Designing a minibinder for a Streptomyces ATP-binding protein

How does a small protein hold on to a surface where greasy and charged groups lie side by side? This site, on an ATP-binding protein from Streptomyces, combines a helix studded with hydrophobic, acidic and basic side chains with a strand whose backbone offers hydrogen bonds. Covering the hydrophobic groups is favorable, but every polar group stripped of its water needs a new partner.

The target sequence is: MRNWAVTPSGGAAARVGREVATALDQWGYRPKDDQPQQVVELLLRSAAQDGGRRVSLHLADDEDRNQVMLLALSHRQDMPTGDDDQVLRDAEHMRALAALGPRDVGVETTPDGRRWWAGLDLPHPGRVHDLDERRPRMAVRGPGKLEGPPLPA

The starting binder, 92 residues long, is: MSEEELILSNPELQAEILRRIQEKFERGELRRGPDGWYEVEVREVLKGMEDPVPNVVLQLAVVYQALKVARIPARLQLEDGVWRAYFRIRER

All structures and binding outcomes here are computed predictions, and none comes from an experiment. At the start, the binder's first and fourth helices lie against the target helix, while its second strand pairs with the target strand. Each design makes replacements in the best binder so far, called the incumbent.

Q: What does Glu79Gln do in the binder's second strand?

A: Predicted binding is about the same. The binder's Glu79 forms a salt bridge with target Arg141, whereas the neutral glutamine rests against target Ala139 and hydrogen bonds to the backbone of Val140. Other contacts come and go elsewhere, and the exchanges plausibly cancel. The starting binder remains the incumbent.

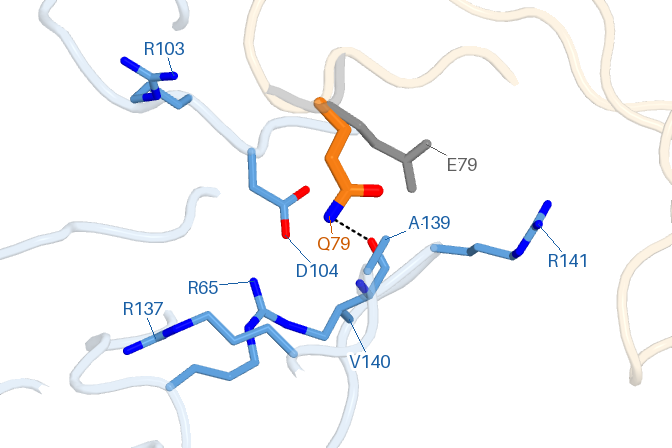
Glu79Gln is shown with the old side chain in gray, the new one in orange and target residues, including Ala139, Val140 and Arg141, in blue. In every panel, a dashed line is a polar contact in that particular model; the text follows the consensus of the predictions, so the two can differ.

Q: How does Trp37Tyr, in a binder loop, fare?

A: It is a better predicted binder. The tryptophan only grazes target Glu108, and the smaller tyrosine does the same, so the contacts do not explain the gain. Tyr37 is carried forward in the new incumbent.

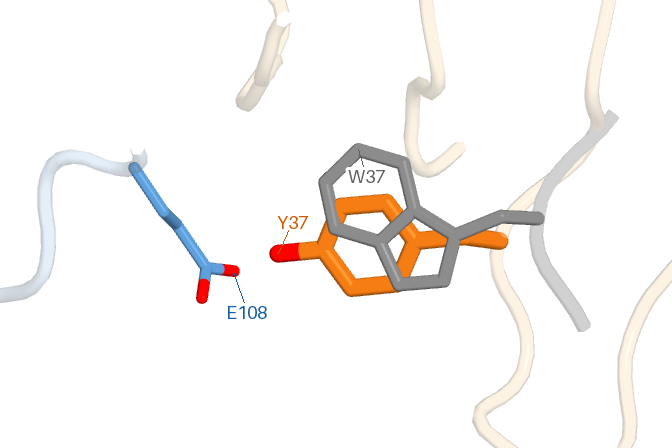
Trp37Tyr is shown beside target Glu108.

Q: What follows from Glu4Arg, a charge reversal in the binder's first helix?

A: The replacement is predicted to boost binding. The glutamate makes only glancing contact with target Leu88, but the arginine forms a salt bridge with target Glu92. A long, positive side chain suits this acid-rich helix, which probably accounts for the gain. The interface also adjusts: binder Leu60 meets target Ala91, and binder Leu76 meets target Met94 while losing its backbone hydrogen bond to Val107. Binder Ala61 and Tyr64 let go of target Leu88 and Asp90, respectively. Arg4 joins the incumbent.

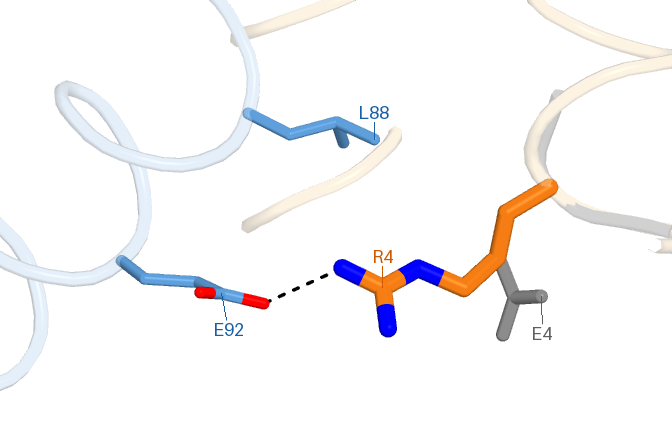
Glu4Arg is shown with target Leu88 and Glu92, the old binder laid onto the new pose.

Q: And Gln77Glu, in the binder's second strand?

A: This is a predicted loss. Both side chains lie against target Trp117, and they are similar in shape, so the main difference is the charge. Elsewhere, binder Leu60 and Leu76 lose their contacts with target Ala91 and Met94, while binder Trp83 gains contact with target Arg95 and Ala98. One possible reading is that a partly covered carboxylate is costly without a positive partner. The incumbent keeps Gln77.

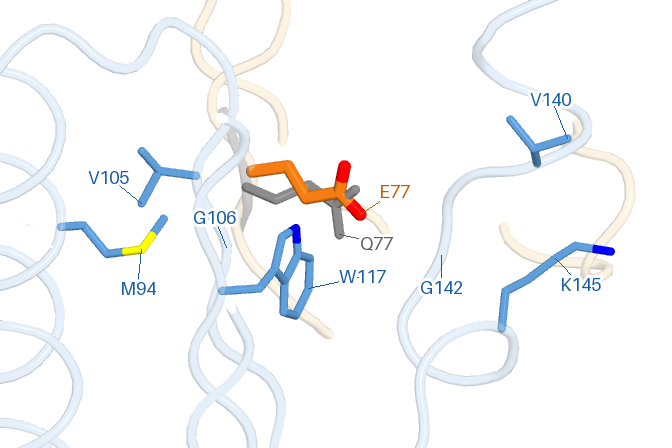
Gln77Glu is shown among target residues including Val105, Gly106 and Trp117.

Q: What comes of Arg31Leu + Leu60Phe, in a binder loop and the fourth helix?

A: Predicted binding is weaker. Binder position 31 has no lasting contact with the target in either form. At position 60, the leucine touches target Ala91, and the larger phenylalanine reaches Met94 as well. The pose shifts, however. Binder Val57 loses target Ala91 and Glu92, and binder Arg4 trades its salt bridge with Glu92 for one with Asp85, although the backbone bond from binder Leu76 to target Val107 returns. The ring may be too bulky for the space between the helices, but neither replacement is tested alone. Both are dropped.

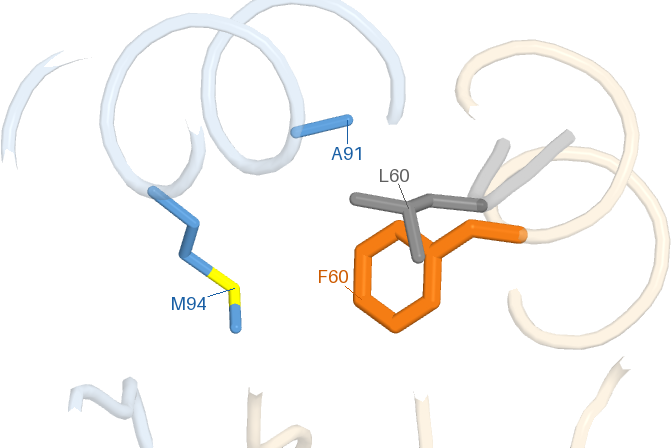
Leu60Phe is shown with target Ala91 and Met94.

Q: Where does Pro34Asp + Arg84Phe, in a binder loop and the third strand, lead?

A: There is no appreciable predicted change. Neither position engages the target steadily, before or after. Binder Val56 and Trp83 pick up contacts with target Arg95 and Ala98, respectively, while binder Glu79 comes near the similarly charged target Asp104, perhaps offsetting them. The incumbent stands.

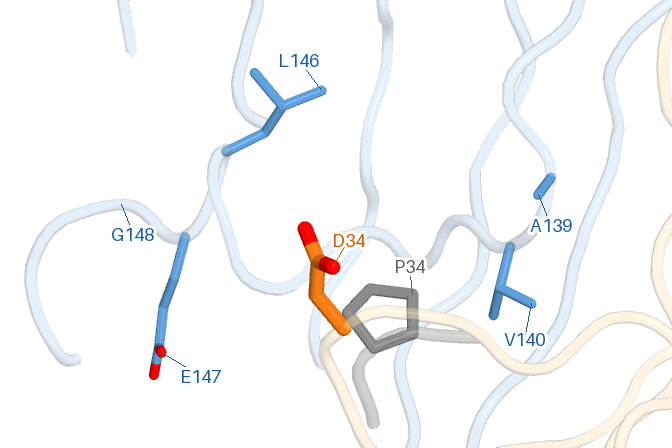
Pro34Asp is shown with target Ala139, Val140, Leu146, Glu147 and Gly148.

Q: What does Arg43Glu, a charge reversal in the binder's third helix, do?

A: It leaves predicted binding about level. Neither side chain keeps contact with the target, so the reversed charge presumably has no partner there to attract or repel. Arg43 stays.

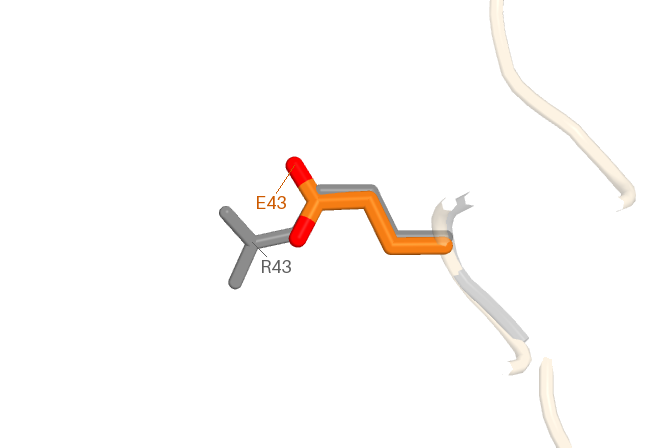
Arg43Glu is shown with no target residue close enough to be drawn.

Q: How about Tyr38Val, in the binder's first strand?

A: The prediction hardly moves. Both the tyrosine and the valine sit off the interface. Elsewhere, target Arg141 gains a salt bridge with binder Asp35 and a contact with binder Arg75, which shows that a new salt bridge in a model need not bring a predicted gain. The replacement is not kept.

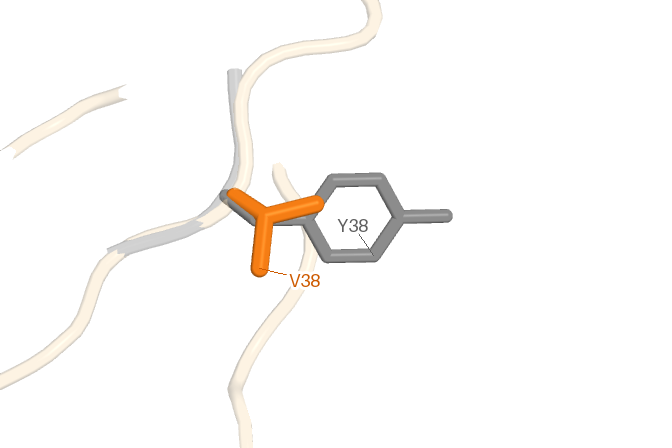
Tyr38Val is shown without target residues, none being near enough.

Q: What is the effect of Lys47Arg, in a binder loop?

A: The design is a comparable predicted binder. The positive charge is preserved, and neither residue settles against the target. Binder Val56 gains a contact with target Arg95, to no evident benefit. The incumbent is unchanged.

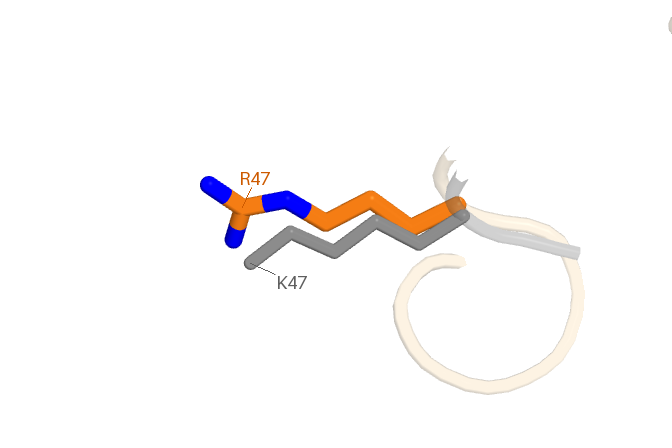
Lys47Arg is shown with no target residue in drawing range.

Q: What happens with Arg4Glu + Gln77Glu, in the binder's first helix and second strand?

A: The pair is predicted to diminish binding. Binder position 4 gives up its salt bridge with target Glu92 and again merely brushes Leu88. Binder Glu77 lies against target Trp117, as the glutamine does. Binder Leu60 loses target Ala91, while contacts form with target Val87, Leu88 and Ala98. The earlier single replacements favor both Arg4 and Gln77 over glutamate, so each change may contribute to the loss. Neither is adopted.

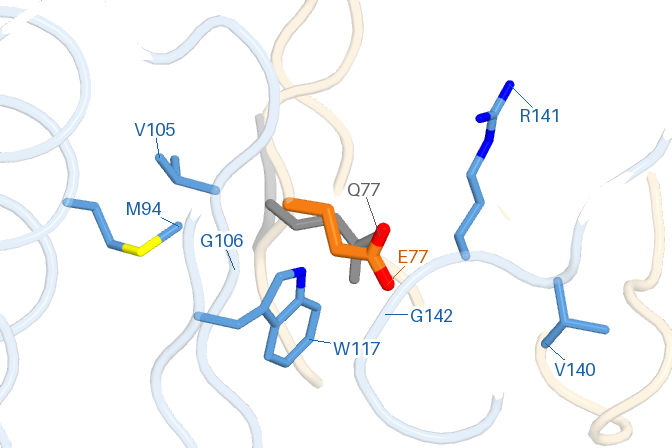
Gln77Glu is shown near target residues including Trp117, Val140 and Arg141.

Q: And Lys47Arg + Leu78Tyr, in a binder loop and the second strand?

A: Predicted binding is stronger. Binder Arg47 stays clear of the target. Tyr78, like the leucine before it, nestles against target Ala98, Arg103 and Val105 and shares a backbone hydrogen bond with Val105. Nearby, binder Leu76 regains its backbone bond to target Val107 and leaves Met94, while binder Asp80 loses backbone hydrogen bonds to target Arg103 and Asp104. Binder Val56 and Tyr64 gain contact with target Arg95 and Asp90, respectively.

Because Lys47Arg alone makes little difference to the same incumbent, Tyr78 is the likely source of the gain. Its broad ring may cover this patch more fully, with a hydroxyl that tolerates the polar surroundings. Both replacements enter the incumbent.

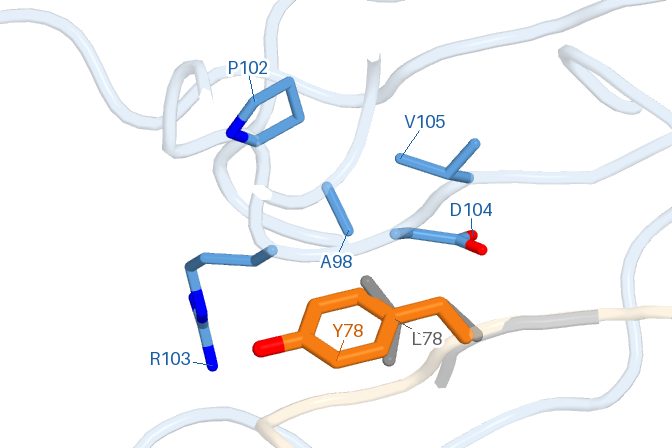
Leu78Tyr is shown with target Ala98, Pro102, Arg103, Asp104 and Val105.

Q: What does Tyr38Val do in the first strand of this new incumbent?

A: Predicted binding holds steady. Neither the aromatic ring nor the small branched side chain has a lasting target contact, so size here again seems to matter little to the interface. Tyr38 is retained.

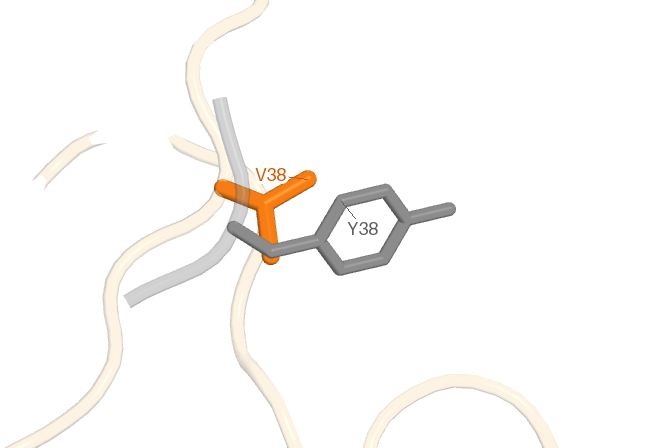
Tyr38Val is shown with no target residue near enough to appear.

Q: How does Tyr37Leu + Gln77Glu, in a binder loop and the second strand, fare?

A: It is predicted to bind about as well as the incumbent. Binder Leu37 loses the tyrosine's faint contact with target Glu108. Binder Gln77, which in this incumbent hydrogen bonds to target Asp104, gives way to a glutamate that lacks this bond but touches target Arg141 as well as Trp117. That positive neighbor may make the carboxylate more tolerable than in the earlier designs, although the different incumbent and the accompanying replacement prevent a firm conclusion. The incumbent keeps Tyr37 and Gln77.

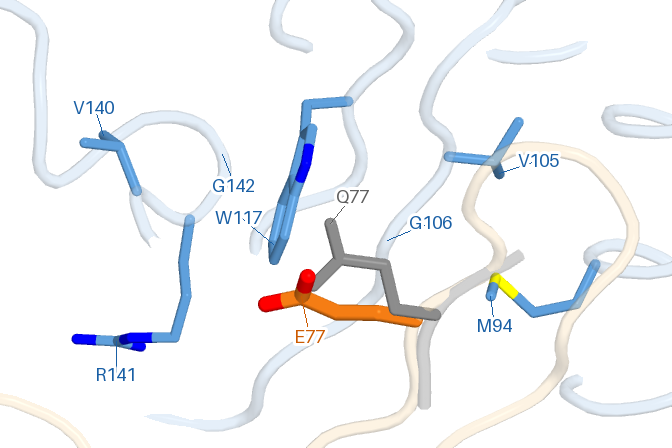
Gln77Glu is shown with target residues including Gly106, Trp117 and Arg141.

Q: What comes of Val57Gln, in the binder's fourth helix?

A: The result is a large predicted loss. The valine fits against target Ala91, Glu92 and Arg95, whereas the glutamine keeps only Ala91 and Glu92. Binder Val56 also loses target Arg95, and the salt bridge from binder Arg4 to target Glu92 breaks. Farther away, binder Tyr37 gains a hydrogen bond to target Glu108, and binder Glu79 approaches the like charge of target Asp104. Glutamate and arginine have hydrocarbon stems beneath their charged tips, and a compact hydrophobic residue probably suits those stems much better than a longer polar one. Val57 stays.

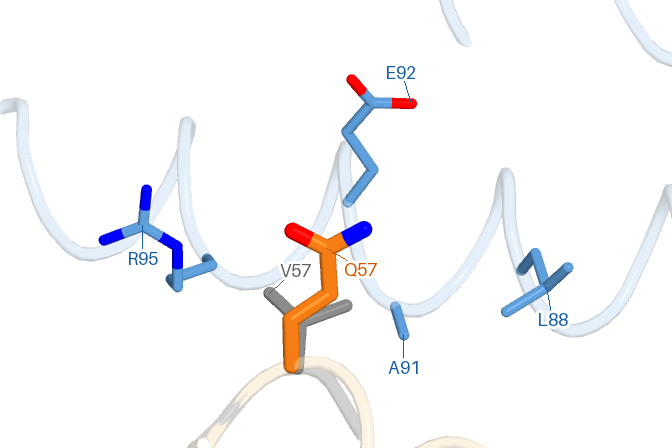
Val57Gln is shown with target Leu88, Ala91, Glu92 and Arg95.

Q: What is the effect of Tyr86Arg, in the binder's third strand?

A: Predicted binding is essentially unaltered. Neither residue maintains contact with the target, and a renewed contact between binder Leu76 and target Met94 brings no clear advantage. The replacement is not carried forward.

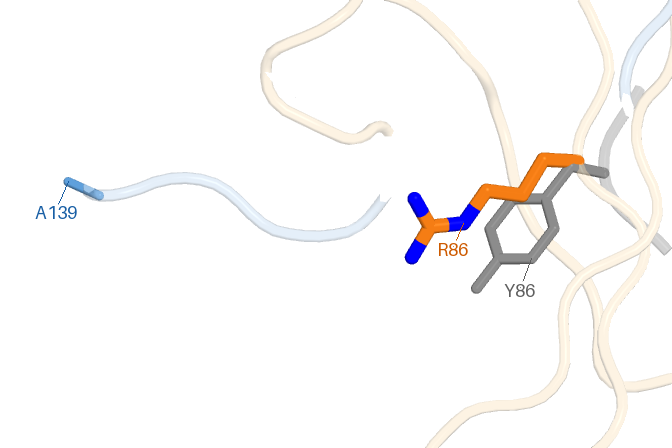
Tyr86Arg is shown with target Ala139.

The best design overall carries Glu4Arg + Trp37Tyr + Lys47Arg + Leu78Tyr. It is a far better predicted binder than the start, and its interface is modelled with confidence.

Its sequence is: MSERELILSNPELQAEILRRIQEKFERGELRRGPDGYYEVEVREVLRGMEDPVPNVVLQLAVVYQALKVARIPARLQYEDGVWRAYFRIRER

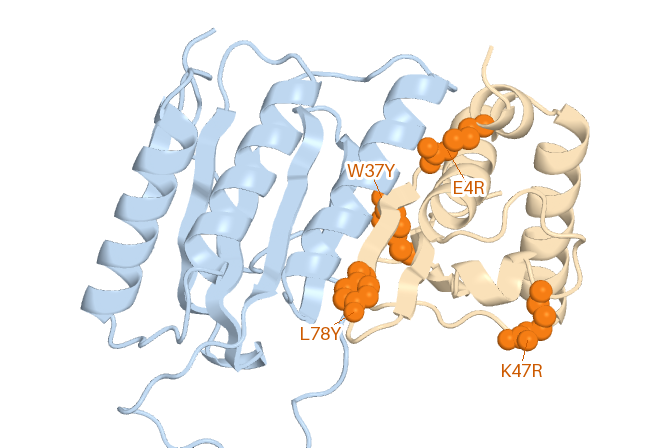
The whole final complex is shown with the target in pale blue, the binder in pale orange and the side chains that differ from the start as orange spheres.

What, then, does this target want from a binder? Along the target helix, the predictions favor compact hydrophobic side chains with a complementary charge at the edge. Binder Val56, Val57 and Leu60 cover the patch formed by target Ala91, Glu92 and Arg95, and binder Arg4 pairs with Glu92. Binder Leu8, Tyr64, Gln65 and Trp83 extend the modelled interface along this helix, though no replacement tests them.

Along the target strand, the predictions favor backbone pairing from binder positions 76, 78 and 80 to target Val107, Val105 and Arg103, with tyrosine apparently preferred to leucine at 78 and neutral glutamine the safer choice at 77. They also prefer tyrosine to tryptophan at binder position 37, for no reason visible in the contacts.

On the binder, the predictions argue most strongly against glutamine at 57. They also disfavor glutamate at 4, glutamate at 77 when it lacks a positive neighbor and, less certainly, a bulky ring at 60. Replacements confined to positions that make no contact with the target leave predicted binding much as it is.